Nanobody substitutions against a DUF3081 domain-containing protein

The target is a DUF3081 domain-containing protein, possibly just one domain of it. The site is mostly a face of beta strands, bordered by loops and a helix. All structures and binding outcomes here come from a model, and none has been measured.

Target sequence: MKHTLLRIANELNELILHSDARIECQFARHNDETFTVYLLHFDDRYELCISHLSISTNYSDEEAQEIYEQMKRVIAGEELINE

Starting nanobody: QVQLQESGGGLVQAGGSLRLSCAASGSIRRILDAGWYRQAPGKQRELVAHSEGPRSIIYADSVKGRFTISRDNAKNTVYLQMNSLKPEDTAVYYCNAYIFFRNRQSEDYWGQGTQVTVSS

Predicted structure:
């Protein structure tokens, strides 16, 4: 799972470079040794002007892929993150 | 300086309900991950509920259908609604959160805990 998460993080960074969306991507190690990629989206259409999605190393490949596809749509400006 | 403050614990009869709150203070931009853990005397601390953003919520099998984690981002507060309480739910409940700050740093924090006692 760590290799899959690294590929996702690298692909997200490439997509972010070519997008007008205000996005921050963080790759974090937690105290319990799980790793998480966070996609933070800054957009005034959110009530507090921020929302996020995440994928952790304890997710199934299927869950990770579904969230990654949503992250791509957010970076592309095609949808907002529902709260 | 960030603090997580739990509240809402207490003594309740079996079958009753409690709502725990965990309020985060400080220069917080957004709570990313949040969870509740509990520890009964003589036992190891265990996960009760965890939320990693809008799409990932995990519950311990022993509380599924009875407990609900939620959050209010405007108040930087995480909740645990506990219904149909059993004596086995008696424990100190701890809040945990991974917090994104206004300076764009993120870190894990733990609360001090709140006692929940369920009498038969």
């Amino acid at each position: 799972m760590k290799h899959t998460l690294l590929r996702i993080a690298n692909e997200l960074n490439e997509l972010i470079l070519h997008s007008d969306a205000r996005i921050e991507c963080q790759f974090a190690r937690h105290n319990d040794e799980t790793f998480t990629v966070y996609l933070l989206h800054f957009d005034d259409r959110y009530e507090l002007c921020i929302s996020h999605l995440s994928i952790s190393t304890n997710y199934s490949d299927e869950e990770a892929q579904e969230i990654y596809e949503q992250m791509k749509r957010v970076i592309a400006g095609e949808e907002l993150i529902n709260e | 300086q960030v603090q997580l403050q739990e509240s809402g614990g207490g003594l309740v009869q079996a079958g009753g309900s409690l709502r725990l709150s965990c309020a985060a203070s400080g220069s917080i931009r957004r709570i990313l991950d949040a969870g509740w853990y509990r520890q009964a005397p003589g036992k190891q601390r265990e996960l009760v509920a965890h939320s990693e953003g809008p799409r990932s919520i995990i519950y311990a099998d022993s509380v599924k259908g009875r407990f609900t984690i939620s959050r209010d981002n405007a108040k930087n507060t995480v909740y645990l609604q506990m219904n149909s309480l059993k004596p086995e739910d008696t424990a100190v409940y701890y809040c945990n959160a991974y917090i994104f700050f206004r300076n764009r740093q993120s870190e894990d924090y733990w609360g001090q805990g709140t006692q929940v006692t369920v009498s038969s």

Numbering runs sequentially along each chain and follows no antibody scheme. The target's strands present Tyr38, Leu40, Phe42 and Ile50 among polar residues such as Glu24, Gln26, His30 and His52. Substitutions are always in the binder, and each mutant is compared with the reference, the best design so far.

The first mutant combines Arg29Ile, Ile31Thr and Asp108Tyr. Arg29 hydrogen-bonds to the target's Leu48 backbone and lies on Ile50, Ile31 grazes target His52, and Asp108 bonds to target His30. Predicted affinity decreases sharply. Tyr108 keeps its bond and Thr31 changes little, but Ile29 cannot donate the side-chain bond to Leu48, which may be part of the cost.

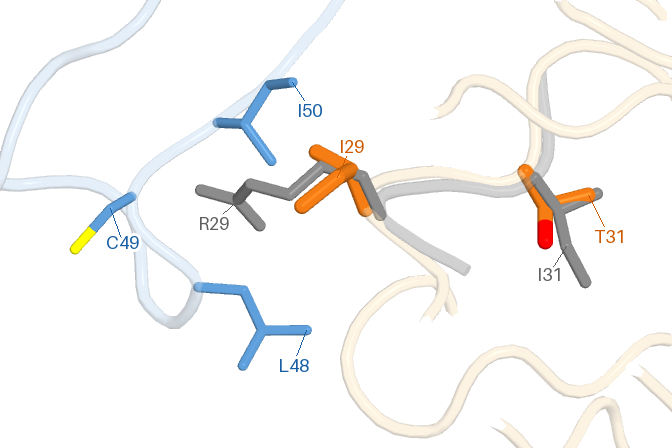
Arg29Ile and Ile31Thr near target Leu48 and Ile50, with old side chains gray, new ones orange and target residues blue. Each close-up shows one of several predicted models, with close polar atoms joined by dashes; the text follows the consensus of the predictions, so the two can differ.

Tyr98Phe and Phe100Trp alter two CDR3 aromatics. Tyr98 rests on the target's Ala28, His30 and Tyr38, and Phe100 on its Gln26, Leu40, Phe42 and Ile50. The mutant comes out far behind in the prediction. Phe98 keeps the same partners and Trp100 loses only Gln26, so the contacts hardly explain so large a drop.

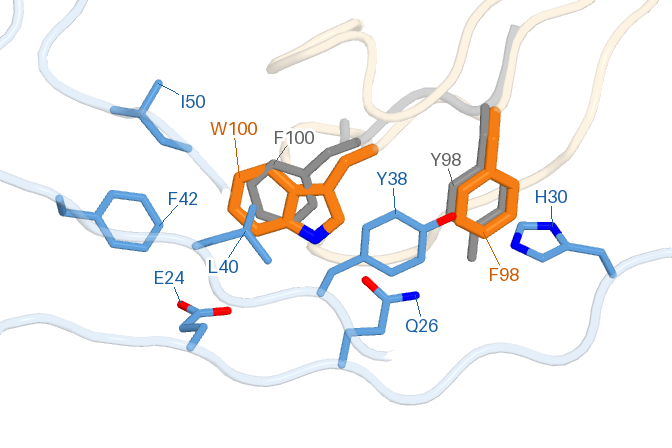
Phe100Trp and Tyr98Phe with target Gln26, Tyr38, Leu40 and Phe42.

Next come Asp33Tyr and Glu52His. Asp33 bonds to the target's Tyr38, while the Glu52 residue bonds to its Ser54, Ser56 and Tyr59. The pair ranks worse. Tyr33 scarcely reaches Tyr38, and the new histidine bonds there instead, giving up the bonds to Ser56 and Tyr59. The original carboxylates may suit these hydroxyl groups better.

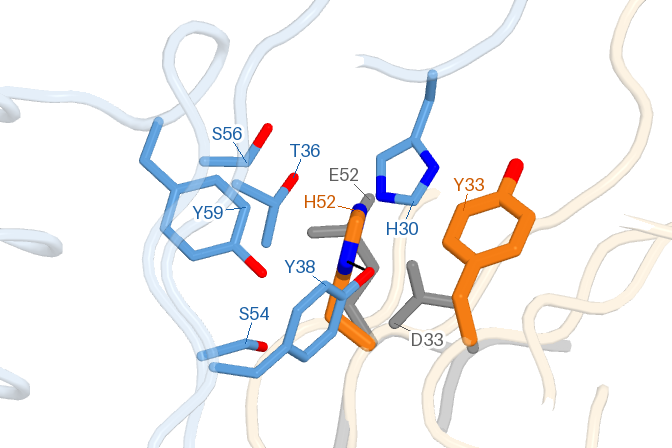
Glu52His and Asp33Tyr with target Tyr38, Ser56 and Tyr59.

Arg30Ile is joined by Ile58Glu and Gln105Glu, two positions without lasting contacts. Arg30 lies along target residues 50 to 52, bonds to the Ile50 backbone and His52, and forms a salt bridge with Glu83. This mutant is far inferior by the score. Ile30 retains only packing on Ile50, and the binder's Asn73 and Arg104 lose their links to Glu83 and Glu24. Both the lost bonds and the added negative charge could matter against this acidic target.

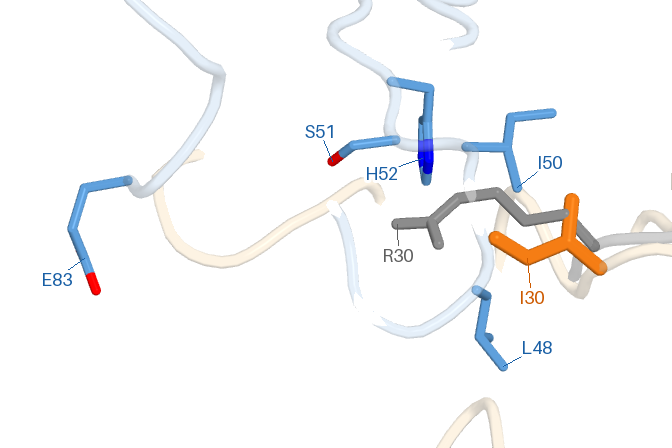
Arg30Ile beside target Ile50, His52 and Glu83.

Ile31Met and Arg55Leu follow. Ile31 only brushes target His52, whereas Arg55 touches the target's Leu53, pairs with Glu66 and bonds to Gln70. Predicted affinity falls steeply. Met31 stays peripheral and Leu55 makes only glancing contact, so losing the polar links is a plausible cause.

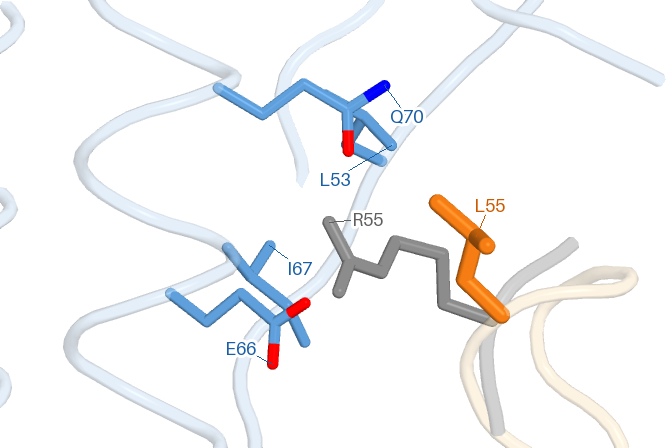
Arg55Leu near target Leu53, Glu66 and Gln70.

Glu52Asp, Tyr98Ile and Asp108Tyr change the residues that meet the target around Tyr59, Tyr38 and His30, respectively. The mutant ranks much worse. The shorter Asp52 no longer bonds to target Ser56, Ile98 misses Ala28, and Tyr108 hardly meets His30. These losses apparently outweigh new contacts from the binder's Pro54.

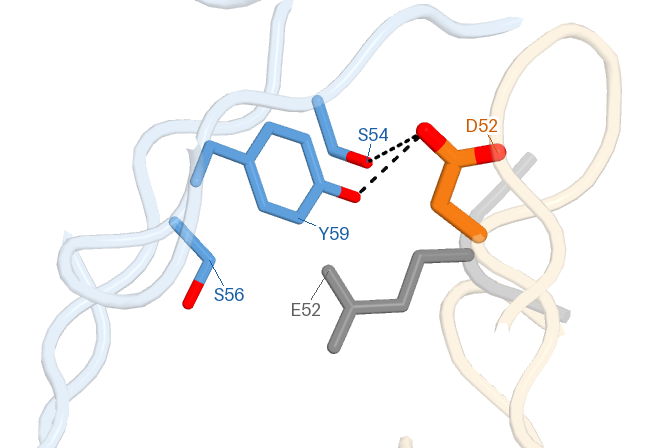
Glu52Asp with target Ser54, Ser56 and Tyr59.

Ser56Trp and Arg104His replace a serine bonded to target Tyr59 and an arginine paired with target Glu24. The mutant comes out ahead in the prediction and becomes the reference, with both substitutions carried forward. Trp56 lies against Tyr59 and reaches Glu63 with a hydrogen bond. His104 rests on and bonds to Glu24, and its backbone bonds to Gln26. Rings that combine packing with hydrogen bonding may suit both spots, though their shares cannot be separated.

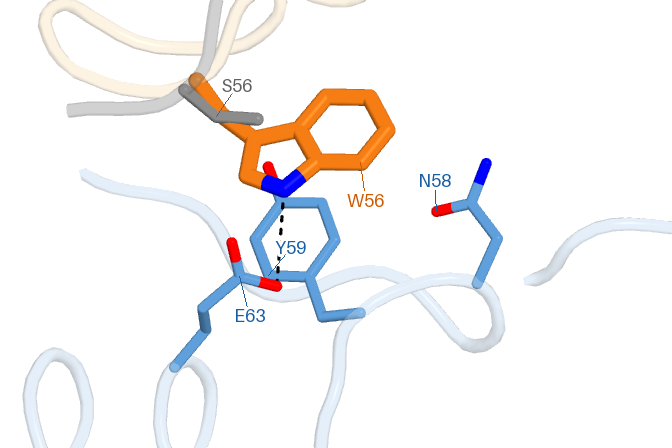
Ser56Trp beside target Tyr59 and Glu63.

Leu32Val, Gly53Ser and Arg55Tyr come together. Leu32 sits on the target's Tyr38 and His52, both Leu32 and Gly53 make backbone bonds to His52, and Arg55 links to Glu66 and Gln70. Predicted affinity decreases greatly. Both backbone bonds vanish, and Tyr55 holds Gln70 but cannot form the salt bridge. The binder's Arg29 also loses its bond to Leu48, suggesting that CDR1 sits differently.

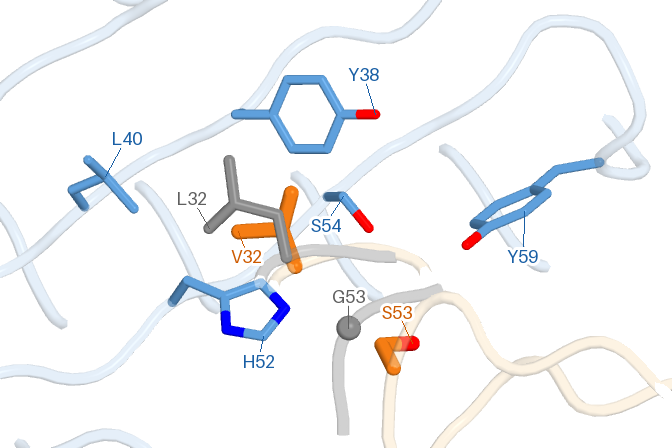
Leu32Val and Gly53Ser near target Tyr38, His52 and Ser54.

Arg30Thr, Leu32Gln and Arg55Gln put neutral polar groups at positions touching the target's Ile50, His52, Tyr38 and Glu66. The result is inferior by the score. Gln32 adds contacts with Gln26 and Leu40, but Thr30 merely touches Ile50 and Gln55 lacks the Glu66 salt bridge. The gains probably fail to cover what the arginines supplied.

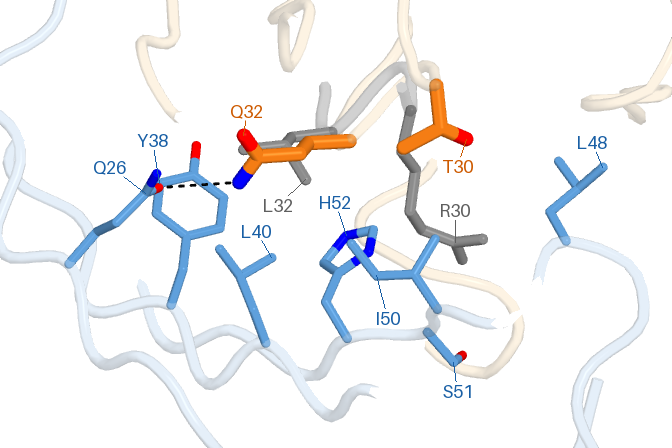
Leu32Gln and Arg30Thr with target Gln26, Tyr38, Ile50 and His52.

The next mutant carries Gly53Ser, Trp56His and Phe101Leu. Gly53 has its backbone bond to target His52, Trp56 engages target Tyr59 and Glu63, and Phe101 has no lasting partner. Predicted affinity increases, and all three pass into the new reference. His56 preserves both interactions with a smaller ring, while Ser53 and Leu101 make no stable contact. The contacts leave the gain unexplained, but Ser53 is evidently acceptable in this setting.

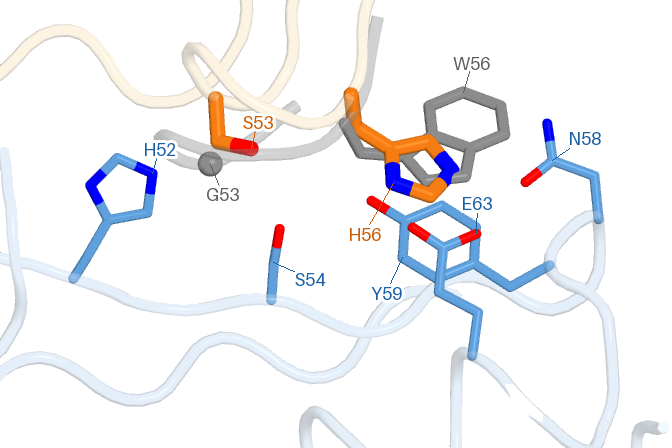
Trp56His and Gly53Ser near target His52, Tyr59 and Glu63.

Arg30Leu, His56Arg and Ile58Asn alter the arginine spanning target Ile50, His52 and Glu83, the histidine at Tyr59 and Glu63, and a residue without contacts. The prediction is about level, and the reference stays. Leu30 packs against Ile50 and His52 with no polar bonds, while Arg56 keeps Tyr59 and forms a salt bridge with Glu63. A gain may offset a loss, or leucine may simply fit well enough.

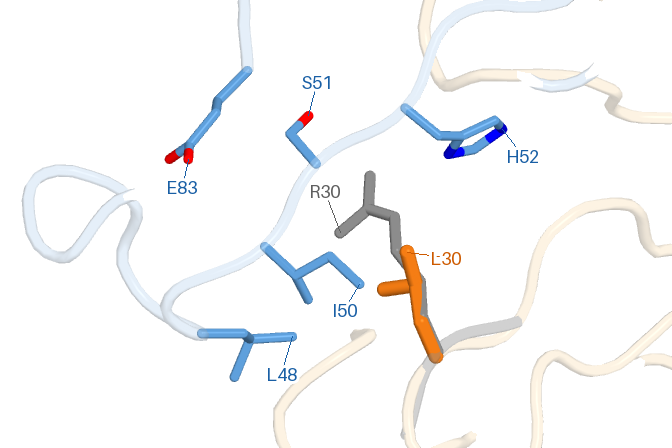
Arg30Leu beside target Ile50, His52 and Glu83.

In His56Asp with Tyr98Leu, the outgoing histidine meets target Tyr59 and Glu63, and the tyrosine covers target His30 and Tyr38. The pair ranks far worse. Asp56 loses the Glu63 bond and likely repels that carboxylate, while Leu98 reaches only Tyr38.

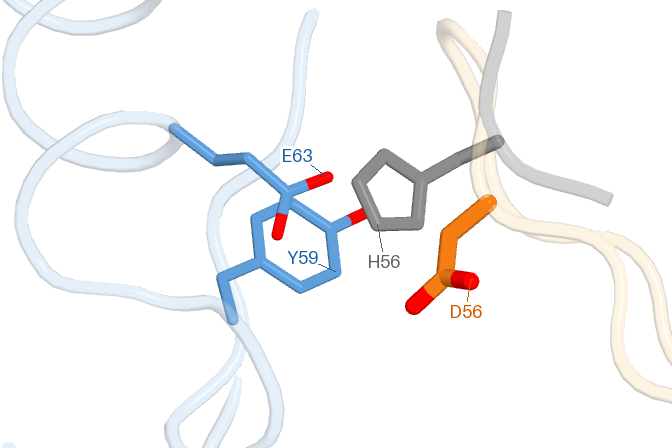
His56Asp with target Tyr59 and Glu63.

Arg30Ser and Phe100Leu shrink two residues that share the target's Ile50, with Phe100 also covering Gln26, Leu40 and Phe42. The mutant comes out behind in the prediction. Ser30 keeps only Ile50 and Leu100 only Leu40, probably leaving this hydrophobic patch underfilled.

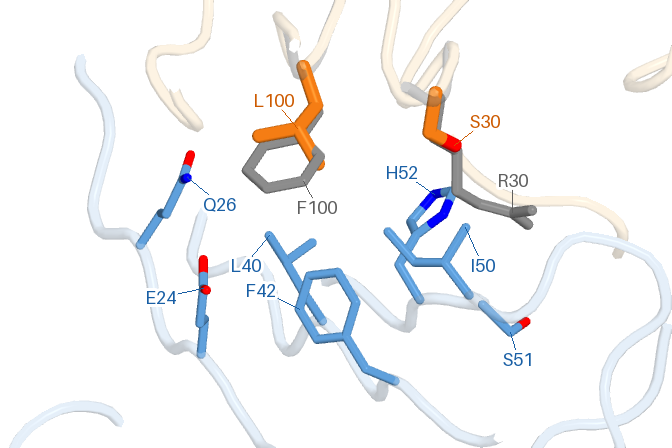
Phe100Leu and Arg30Ser with target Leu40, Phe42 and Ile50.

Arg30Trp, Glu52Gly and Phe100Tyr affect the contacts with the target's Glu83, its Ser56 and Tyr59, and its Leu40 patch, respectively. Predicted affinity decreases. Trp30 packs broadly but loses the salt bridge, and Gly52 has no side chain to bond with. Tyr100 bonds to Glu24 while the binder's His104 loses it, so the new hydroxyl may just displace an existing partner.

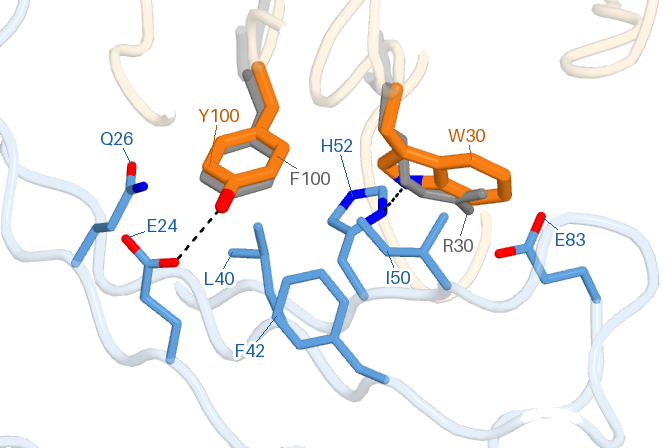
Phe100Tyr and Arg30Trp with target Glu24, Phe42, Ile50 and Glu83.

Pro54Lys and Tyr98Asn replace a proline that grazes target Glu83 and the ring on target His30 and Tyr38. This mutant ranks worse. Lys54 bonds to the Glu83 backbone and Asn98 to Tyr38, but the ring's packing disappears, as does that of binder Asp33. Hydrogen bonds seem a poor exchange for covering this surface.

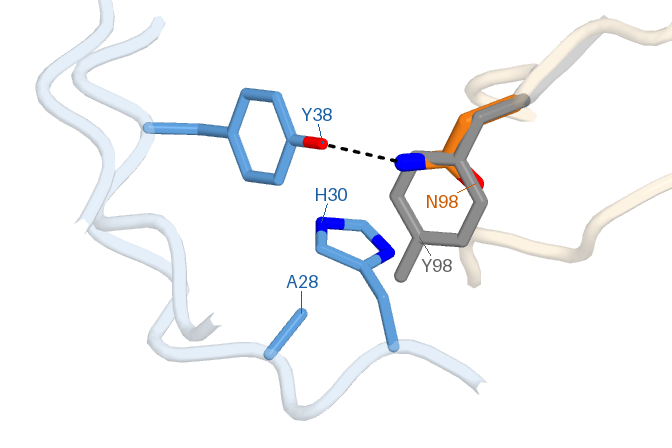
Tyr98Asn beside target His30 and Tyr38.

Leu32Tyr is paired with His56Ile. Leu32 lies on the target's Tyr38 and His52, and His56 engages its Tyr59 and Glu63. The mutant is inferior by the score. Tyr32 adds Gln26 and Leu40, and Ile56 trades the Glu63 bond for contact with Ile67. The binder's Arg30 loses its bond to Ile50 and Phe100 leaves Phe42, hinting that the larger ring disturbs its neighbors.

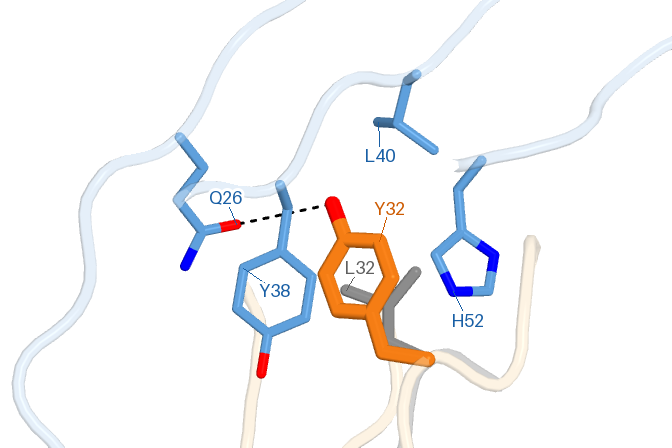
Leu32Tyr with target Gln26, Tyr38, Leu40 and His52.

Asp33Glu and Phe100Ile change the acid bonded to target Tyr38 and the ring over target Leu40, Phe42 and Ile50. Predicted affinity drops a long way. Glu33 keeps the same contacts, whereas Ile100 only skims Gln26 and Leu40, making the lost ring the likelier cause.

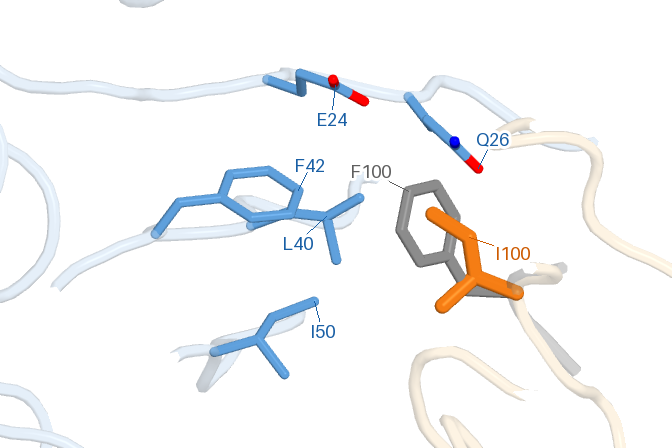
Phe100Ile near target Gln26, Leu40, Phe42 and Ile50.

Arg29Val, Arg30Tyr and Ile31Val remodel the CDR1 stretch facing target Leu48, Ile50, His52 and Glu83. The mutant finishes far behind in the prediction. Tyr30 packs widely and bonds to His52, and Val31 loses only a faint touch. However, both bonds to the target backbone and the Glu83 salt bridge are gone, and packing apparently does not replace them here.

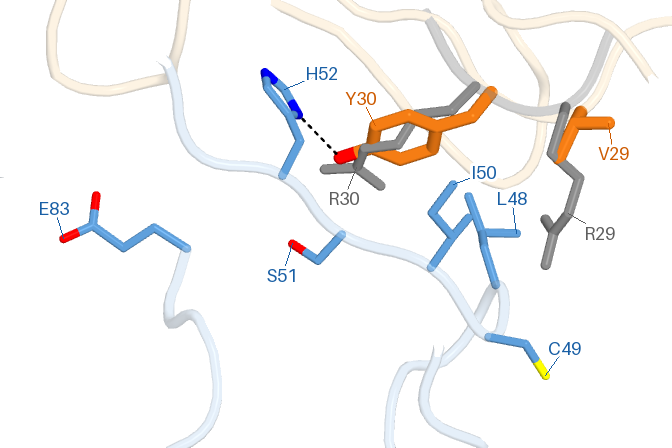
Arg30Tyr and Arg29Val with target Leu48, Ile50, His52 and Glu83.

The best design overall carries Gly53Ser, Ser56His, Phe101Leu and Arg104His. It ranks far better than the start, and its predicted interface is confident.

Final nanobody: QVQLQESGGGLVQAGGSLRLSCAASGSIRRILDAGWYRQAPGKQRELVAHSESPRHIIYADSVKGRFTISRDNAKNTVYLQMNSLKPEDTAVYYCNAYIFLRNHQSEDYWGQGTQVTVSS

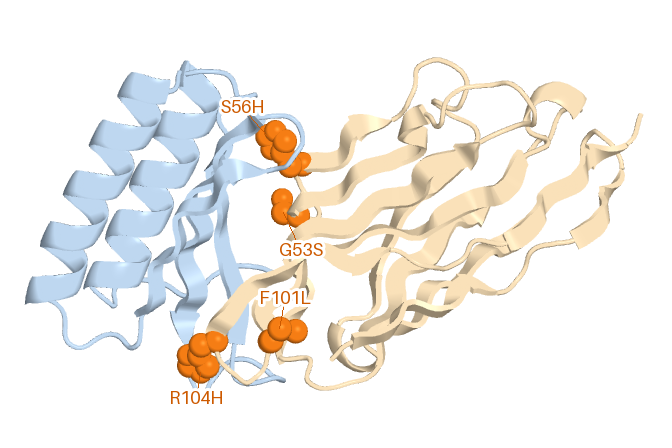
The final complex, with the target pale blue, the binder pale orange and side chains that differ from the start as orange spheres.

Since every mutant combines substitutions, preferences at single positions are inferences. The predictions favor a binder with Phe100 over the target's Leu40, Phe42 and Ile50, Tyr98 over its His30 and Tyr38, and Leu32 against its Tyr38 and His52. Around this core they favor arginines at 29 and 30 to bond to the target backbone, although leucine at 30 is tolerated alongside Arg56 and Asn58. Binder Asp33 and Glu52 supply acceptors for the target's hydroxyl groups, and Arg55 is best kept.

The predictions also favor side chains that both pack and donate a hydrogen bond near the target's glutamates: histidine, tryptophan or arginine at 56 for Tyr59 and Glu63, and histidine at 104 for Glu24. They disfavor an acid at 56, small or branched hydrophobic residues replacing Arg29, and the loss of the ring at 98 or 100, where even mutants with related aromatics fall behind.